Editing a minibinder against an ArsR/SmtB family transcription factor

An arginine sits on a loop of the target, ringed by three acidic residues and a tyrosine from the binder. That target is a metalloregulator of the ArsR/SmtB transcription factor family from Lactobacillaceae, and the binder is a 76-residue protein with three helices. Nothing here was measured: all structures and effects on binding are computed predictions.

Target: MKSVPFEVPKNQELDRVVTFFKAFGDRTRYLIVTILAHGPLTVNELADRLGTSQPAMSHQLMILRQAGIVAGKRDGRYIYYQLTDDHVLTILRQVQAHTTQG

Starting binder: DEEEEAELKDAVWNLYNLAMEIAMDENGGFDGDELSDENKAMIIAALEEAVEEVAEEYSPKLIRKAVKLILKFLRQ

Predicted complex (target, then binder):
């Protein structure tokens, strides 16, 4: 698809794109996304796996949720977080391929 | 004791996390990536609904303790 034309995005579209990449451009949030690629998890489970506090994890999830990368669904006393769609996984794979393979 | 502390921590952070989600849903998300005073106020306003959602999951005494700690956390 080398000949696909590109249009310069308008300001609001650009803001959304930047917000998405800023949410990814963090060590902890990148790891959260990779973990959630394997299925839904609660805040406590994510905090335990990454060795961080629950309020710190809630803050990271707030940022990811605001960027549209994750969504939460309540089940009883817990909220389970998951990736919103497969586009996040595709981006993750391309970034990994670029950064490790050159 | 350890079991009671663990149940309180569970109630605190599950309730806080639920209040945050309710606040974000009702307000169309938050502005920025920081817990601004405005975002904190939205979470506080959502606490009553969050309590109602989990009323059968925790004792009323535990919920009162959890809410007190959440408010302390948000107002620092």
């Amino acid at each position: 698809m080398k000949s696909v034309p590109f249009e310069v995005p308008k300001n609001q579209e650009l803001d959304r794109v930047v917000t998405f990449f800023k949410a990814f451009g963090d060590r902890t949030r990148y790891l959260i996304v990779t973990i959630l690629a394997h299925g839904p998890l609660t805040v406590n489970e994510l905090a335990d796996r990454l060795g961080t506090s629950q309020p710190a994890m809630s803050h990271q999830l707030m940022i990811l949720r605001q960027a549209g990368i994750v969504a939460g669904k309540r089940d009883g006393r817990y909220i389970y977080y998951q990736l919103t769609d497969d586009h996040v996984l595709t981006i993750l794979r391309q970034v990994q391929a670029h950064t490790t393979q050159g | 004791d350890e079991e009671e502390e663990a149940e309180l921590k569970d109630a605190v952070w599950n309730l806080y996390n639920l209040a945050m989600e309710i606040a974000m849903d009702e307000n169309g998300g938050f502005d920025g990536d920081e817990l601004s005073d405005e975002n904190k106020a939205m979470i506080i306003a959502a606490l009553e609904e969050a309590v109602e959602e989990v009323a059968e999951e925790y004792s009323p005494k535990l919920i009162r303790k959890a809410v007190k700690l959440i408010l302390k956390f948000l107002r620092q």

The arginine is Arg77. Each mutant is made from and compared with the baseline, the best design so far. Edited residues always belong to the binder, and the partners they touch belong to the target.

Asn17Phe changes a first-helix residue that rests against Val43 and hydrogen-bonds to Ser58. It is predicted to diminish binding. The ring reaches Val43, Ser58, Leu61 and Tyr81, but the added packing apparently cannot replace the hydrogen bond.

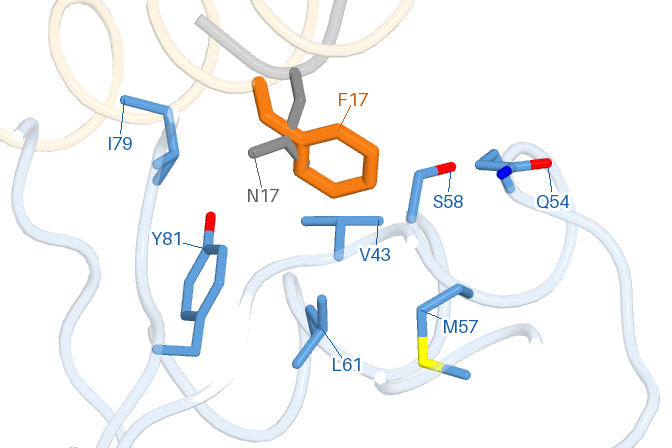
Asn17Phe, old side chain gray and new orange, with target residues including Val43, Ser58 and Tyr81 in blue. Dashes in these pictures mark polar contacts in a single prediction; the text follows the consensus of the predictions, so the two can differ.

Met20Leu/Met24Leu replaces two first-helix methionines lying against Met62, the second also meeting Arg65 and Gln66. The pair is predicted to boost binding and becomes the baseline. Both leucines keep those partners, and binder Gly32 gains a backbone hydrogen bond to Gln66. Leucine may cover this greasy patch with less flexibility to lose.

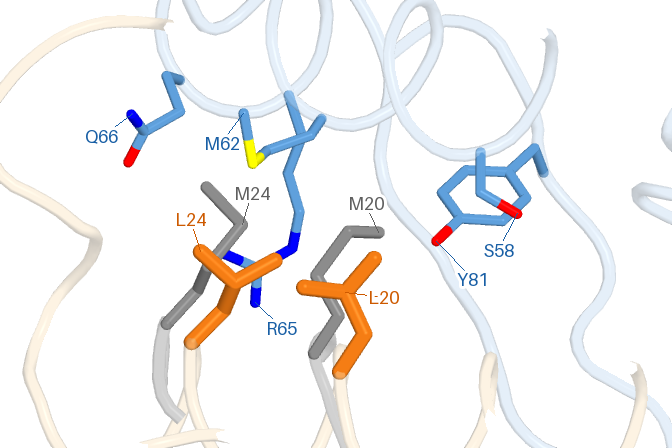
Met20Leu/Met24Leu beside target Met62, Arg65 and Gln66.

Asp10Asn/Asp25His alters two aspartates that form salt bridges with Arg77 and Arg65, respectively. Predicted binding diminishes sharply. Asn10 hydrogen-bonds to Asn44 instead and His25 only grazes Arg65, suggesting that charge pairing matters at one or both sites.

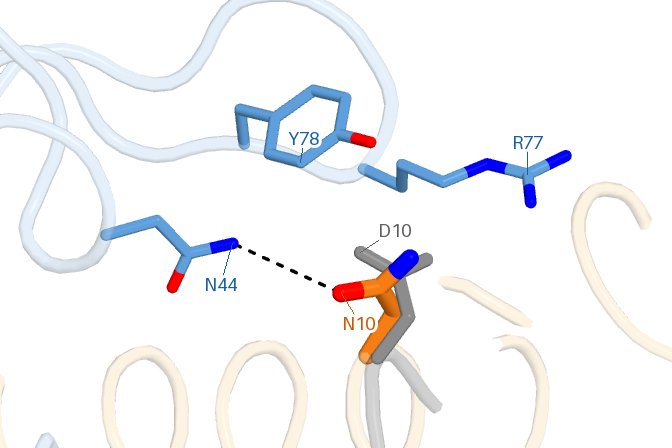
Asp10Asn near target Asn44, Arg77 and Tyr78.

Trp13Asn/Val54Tyr edits a tryptophan covering Gln54 and Pro55, plus a second-helix valine with no regular partner. The mutant is predicted to diminish binding greatly. Asn13 hydrogen-bonds to Gln54 but leaves Pro55, while the tyrosine reaches Arg74 and Arg77. Uncovering the proline may outweigh those gains.

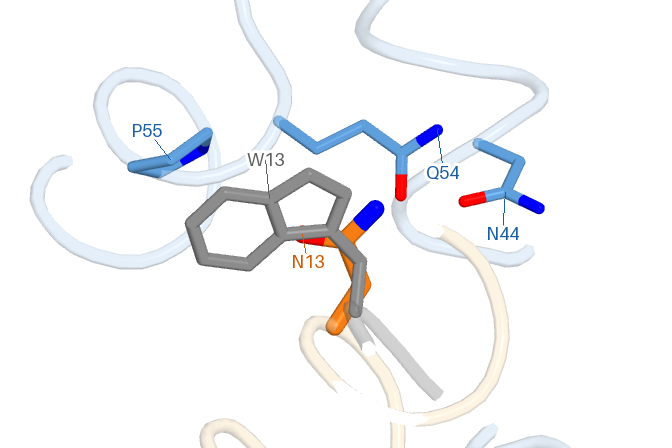
Trp13Asn with target Asn44, Gln54 and Pro55.

Phe30Thr/Phe73Val exchanges two rings: Phe30, in a loop, lies on Met62 with a backbone hydrogen bond to Gln66, and Phe73, in the third helix, meets Pro55. Modelled binding diminishes steeply. The binder cannot be placed reliably, so lost hydrophobic cover is only a possible explanation.

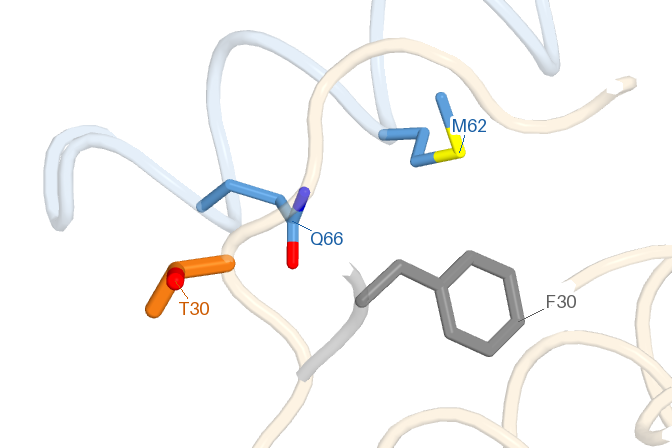
Phe30Thr overlaid on the baseline pose, by target Met62 and Gln66.

Asp25Trp/Glu34Lys replaces the aspartate paired with Arg65 and a loop glutamate that brushes His59. This is predicted to diminish binding severely. No dependable arrangement emerges, though a more positive binder plausibly suits this arginine-rich site poorly.

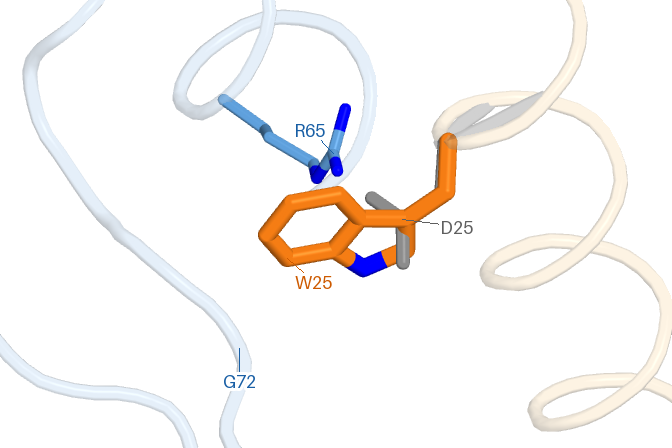
Asp25Trp overlaid on the baseline pose, by target Arg65 and Gly72.

Phe30Ser changes only the loop residue touching Met62 and Gln66. Alone, it greatly diminishes predicted binding. The binder's position becomes uncertain, which suggests that the ring anchors the loop in a way a small polar group cannot.

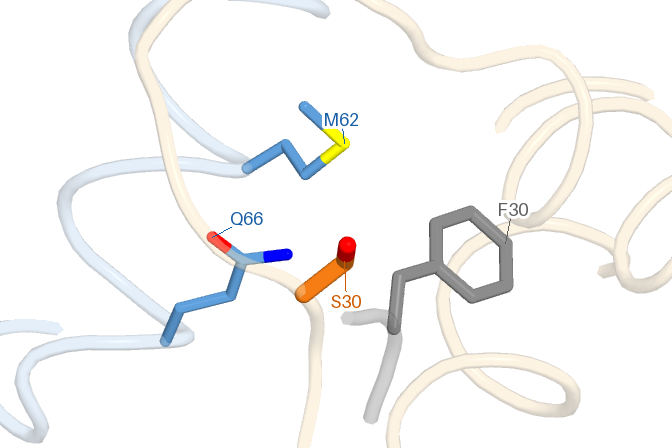
Phe30Ser with target Met62 and Gln66.

Leu18Ile moves the branch point of a first-helix side chain resting on Arg74. The edit is predicted to boost binding and joins the baseline. Ile18 lies against Arg77 and Ile79, perhaps a closer fit, although binder Glu53 loses its backbone hydrogen bond to Arg74.

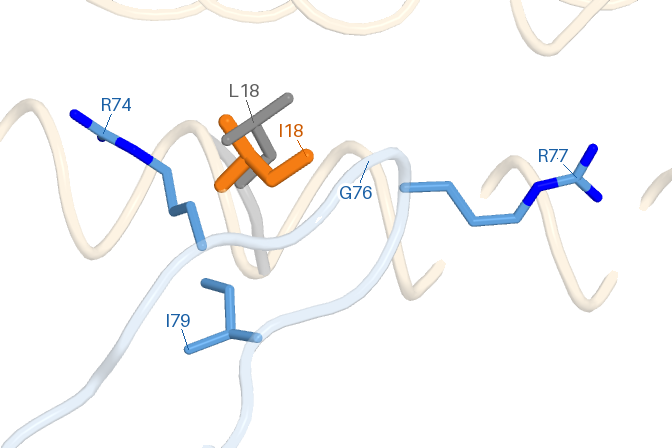
Leu18Ile among target Arg74, Arg77 and Ile79.

Phe30Met/Phe73Ile puts other hydrophobic side chains in place of the rings on Met62 and Pro55. Computed binding diminishes markedly. Both packing contacts vanish, and although Met30 keeps its backbone bond to Gln66, binder Gly32 and Asp33 lose theirs to the target. Greasiness alone seems insufficient.

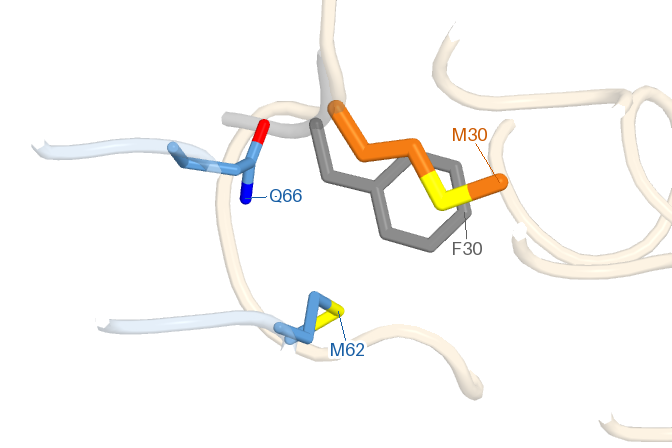
Phe30Met next to target Met62 and Gln66.

Ile18Leu/Glu34Asp restores leucine where isoleucine meets Arg77 and Ile79, and shortens the glutamate skimming His59. The combination is predicted to diminish binding. Leu18 trades Arg77 for Arg74 while Asp34 stays marginal, making the reversal the likelier cause.

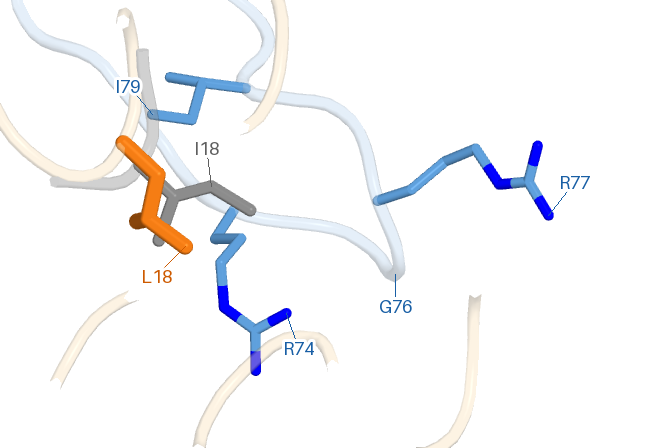
Ile18Leu among target Arg74, Arg77 and Ile79.

Glu53Leu/Ile70Val changes a second-helix glutamate salt-bridged to Arg74 and a third-helix residue without lasting target contact. It is predicted to boost binding, and both edits enter the baseline. Leu53 still leans on Arg74, Val70 stays off the interface, and binder Glu21 regains packing against Arg65. The contacts do not clearly explain the gain.

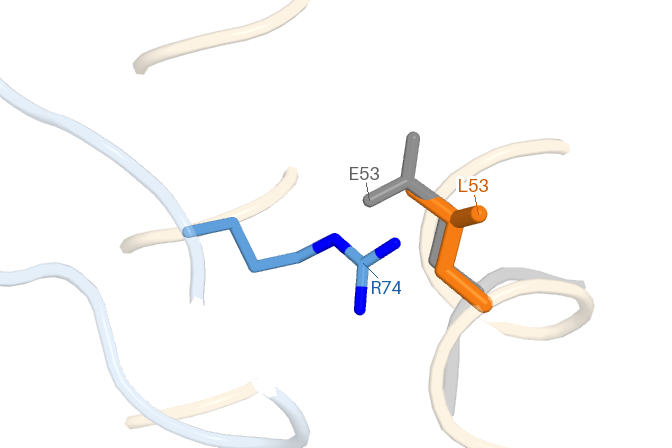
Glu53Leu beside target Arg74.

Trp13Tyr/Asp33Phe edits the ring over Gln54 and Pro55, and a loop aspartate that touches Ile63 and makes a backbone hydrogen bond to His59. Predicted binding diminishes. Those contacts survive and Phe33 adds Thr19, Lys22 and Ala23, but binder Phe73 leaves Pro55. Thinner cover on the proline may offset the wider footprint.

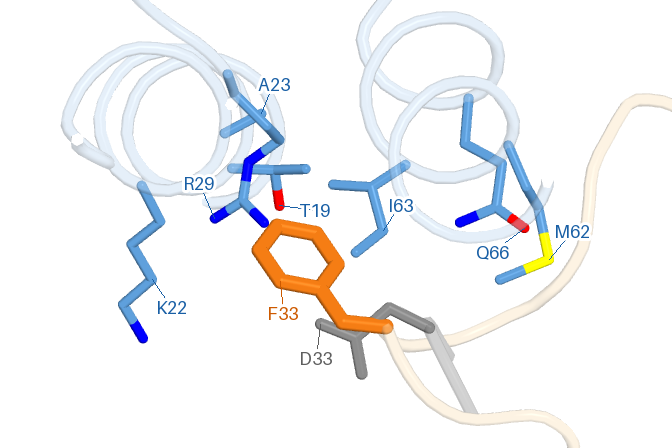
Asp33Phe with target Thr19, Lys22, Ala23 and Ile63.

Asn17Glu/Leu53Phe alters the asparagine at Val43 and Ser58 and the leucine on Arg74. Together they are expected to diminish binding greatly. Glu17 adds contacts with Ile79 and Tyr81, and Phe53 keeps Arg74, while binder Glu21 and Glu57 lose some packing. Burying a charge close to Glu21 could be costly.

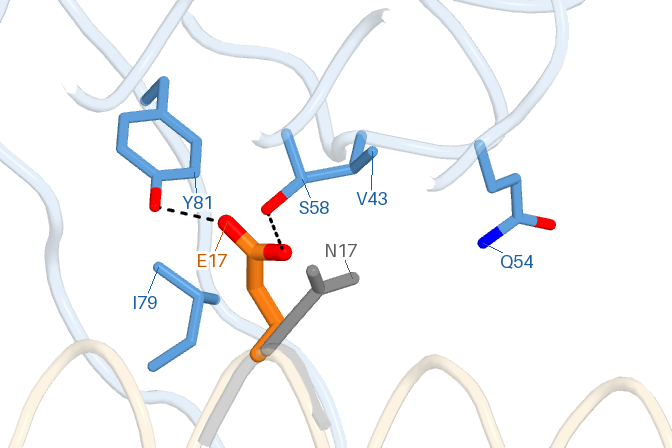
Asn17Glu near target Val43, Ser58, Ile79 and Tyr81.

Trp13Ser changes just the tryptophan on Gln54 and Pro55. It sharply diminishes modelled binding. Ser13 hydrogen-bonds to Asn44 and Gln54 but misses Pro55, implying that a broad ring against the proline is worth more than extra polar bonds.

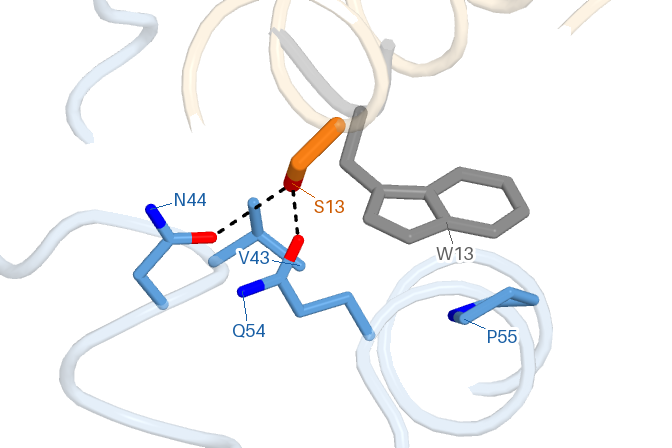
Trp13Ser with target Asn44, Gln54 and Pro55.

Leu24Trp/Tyr58Phe enlarges the leucine among Met62, Arg65 and Gln66 and takes the hydroxyl off a loop tyrosine touching Arg77. Binding is predicted to diminish steeply. Both keep their partners, but hydrogen bonds disappear from binder Glu21 to Tyr81 and from binder Phe30 and Gly32 to Gln66. The tryptophan may crowd its neighbors.

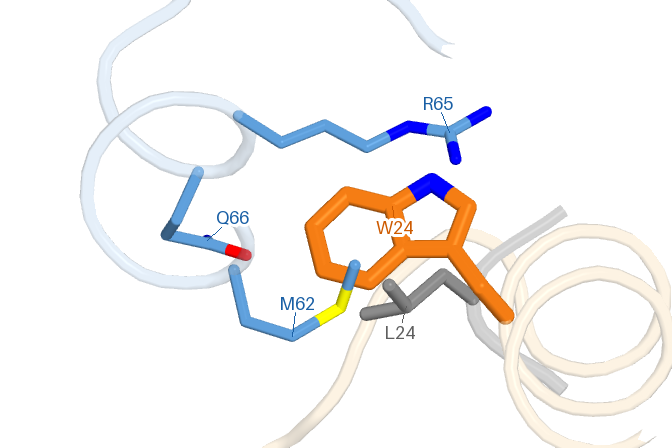
Leu24Trp beside target Met62, Arg65 and Gln66.

Ile18Leu/Asp33Thr edits the isoleucine now touching Arg74, Arg77 and Ile79, along with the aspartate at His59 and Ile63. The mutant greatly diminishes computed binding. Leu18 again lets go of Arg77, while Thr33 preserves the aspartate's contacts. The altered branching, the missing charge or both could be responsible.

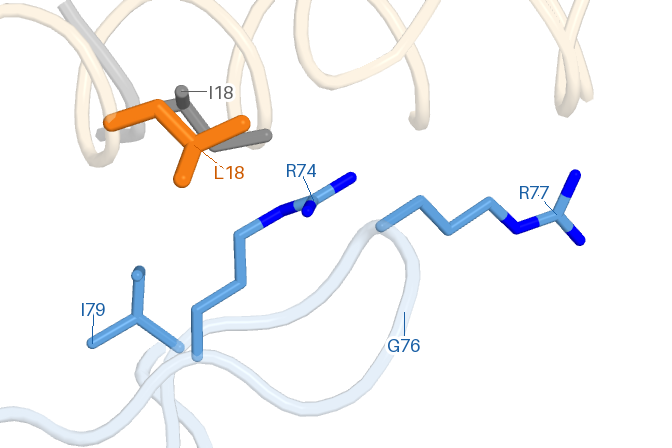
Ile18Leu with target Arg74, Gly76, Arg77 and Ile79.

Asn14Glu/Glu57Trp replaces an asparagine against Arg77 and Tyr78, and a second-helix glutamate that touches Gly76 and holds Arg77 by a salt bridge and a backbone hydrogen bond. Predicted binding diminishes severely. The complex has no trustworthy geometry, perhaps because the fit around the arginine's loop is disrupted.

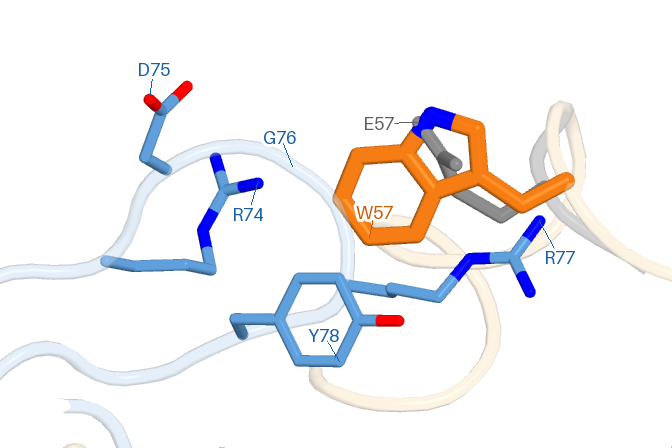
Glu57Trp overlaid on the baseline pose, by target Gly76, Arg77 and Tyr78.

Asn14Trp/Glu21Trp changes that same asparagine and a first-helix glutamate that pairs with Arg65, touches Ile79 and hydrogen-bonds to Tyr81. It is predicted to diminish binding drastically. Placement is too uncertain to read contacts, but two bulky rings may not fit on this face of the helix.

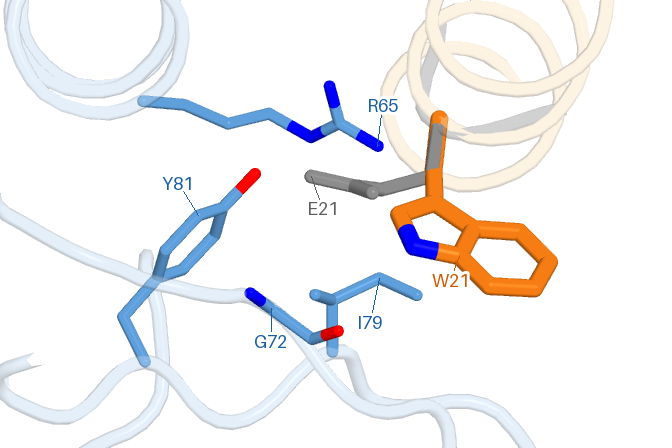
Glu21Trp overlaid on the baseline pose, by target Arg65, Ile79 and Tyr81.

Glu21Gln/Glu57Lys neutralizes the partner of Arg65 and reverses the charge facing Arg77. Expected binding diminishes sharply. Gln21 hydrogen-bonds to Arg65 and Tyr81, Lys57 finds no stable partner, and binder Leu20 and Leu24 lose some packing. The two missing salt bridges are a likely cause.

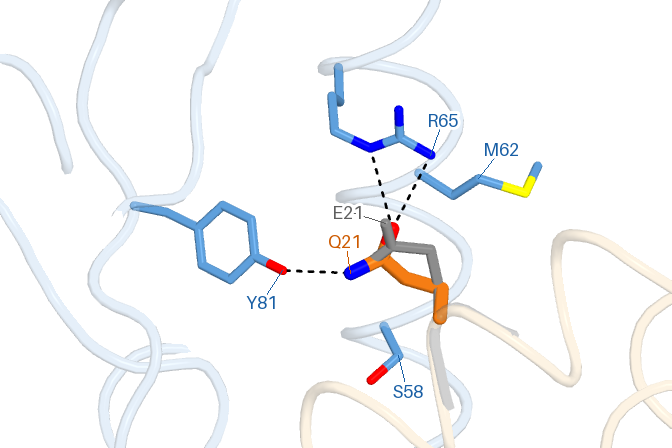
Glu21Gln near target Arg65 and Tyr81, with the old binder overlaid on the new pose.

The best design carries Leu18Ile/Met20Leu/Met24Leu/Glu53Leu/Ile70Val, which together are predicted to boost binding greatly over the start, and its interface is modelled with confidence.

Final binder: DEEEEAELKDAVWNLYNIALEIALDENGGFDGDELSDENKAMIIAALEEAVELVAEEYSPKLIRKAVKLVLKFLRQ

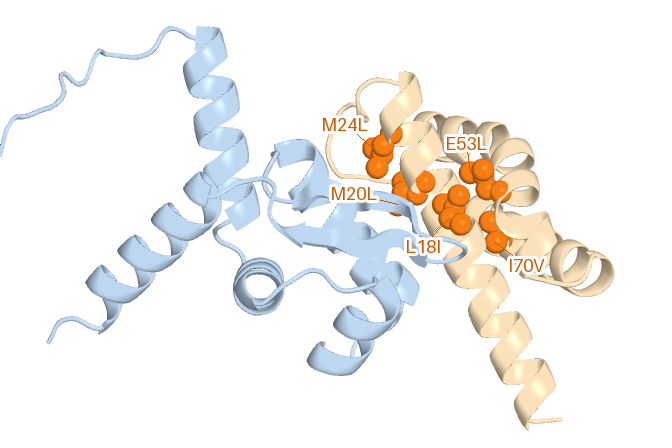
The final complex, target pale blue and binder pale orange, with side chains that differ from the start as orange spheres.

The predictions favor a binder that meets the target's Arg77 and Arg65 with acids: Glu7, Asp10 and Glu57 for the first, Glu21 and Asp25 for the second. The evidence comes from paired edits, so individual shares are unknown. Target Arg74, by contrast, seems content with packing from Leu53 and Ile18.

They also favor aromatic rings at binder Trp13, over Pro55, and Phe30, on Met62, each supported by a single edit, with Phe73 a plausible helper. Along the first helix, the preferred side chains are modest in size: asparagine at 14 and 17, isoleucine at 18, and leucine at 20 and 24. The things to avoid are shrinking the aromatic anchors, stripping the acids that face Arg65 and Arg77, and adding bulky rings along that helix, even where they make more contacts.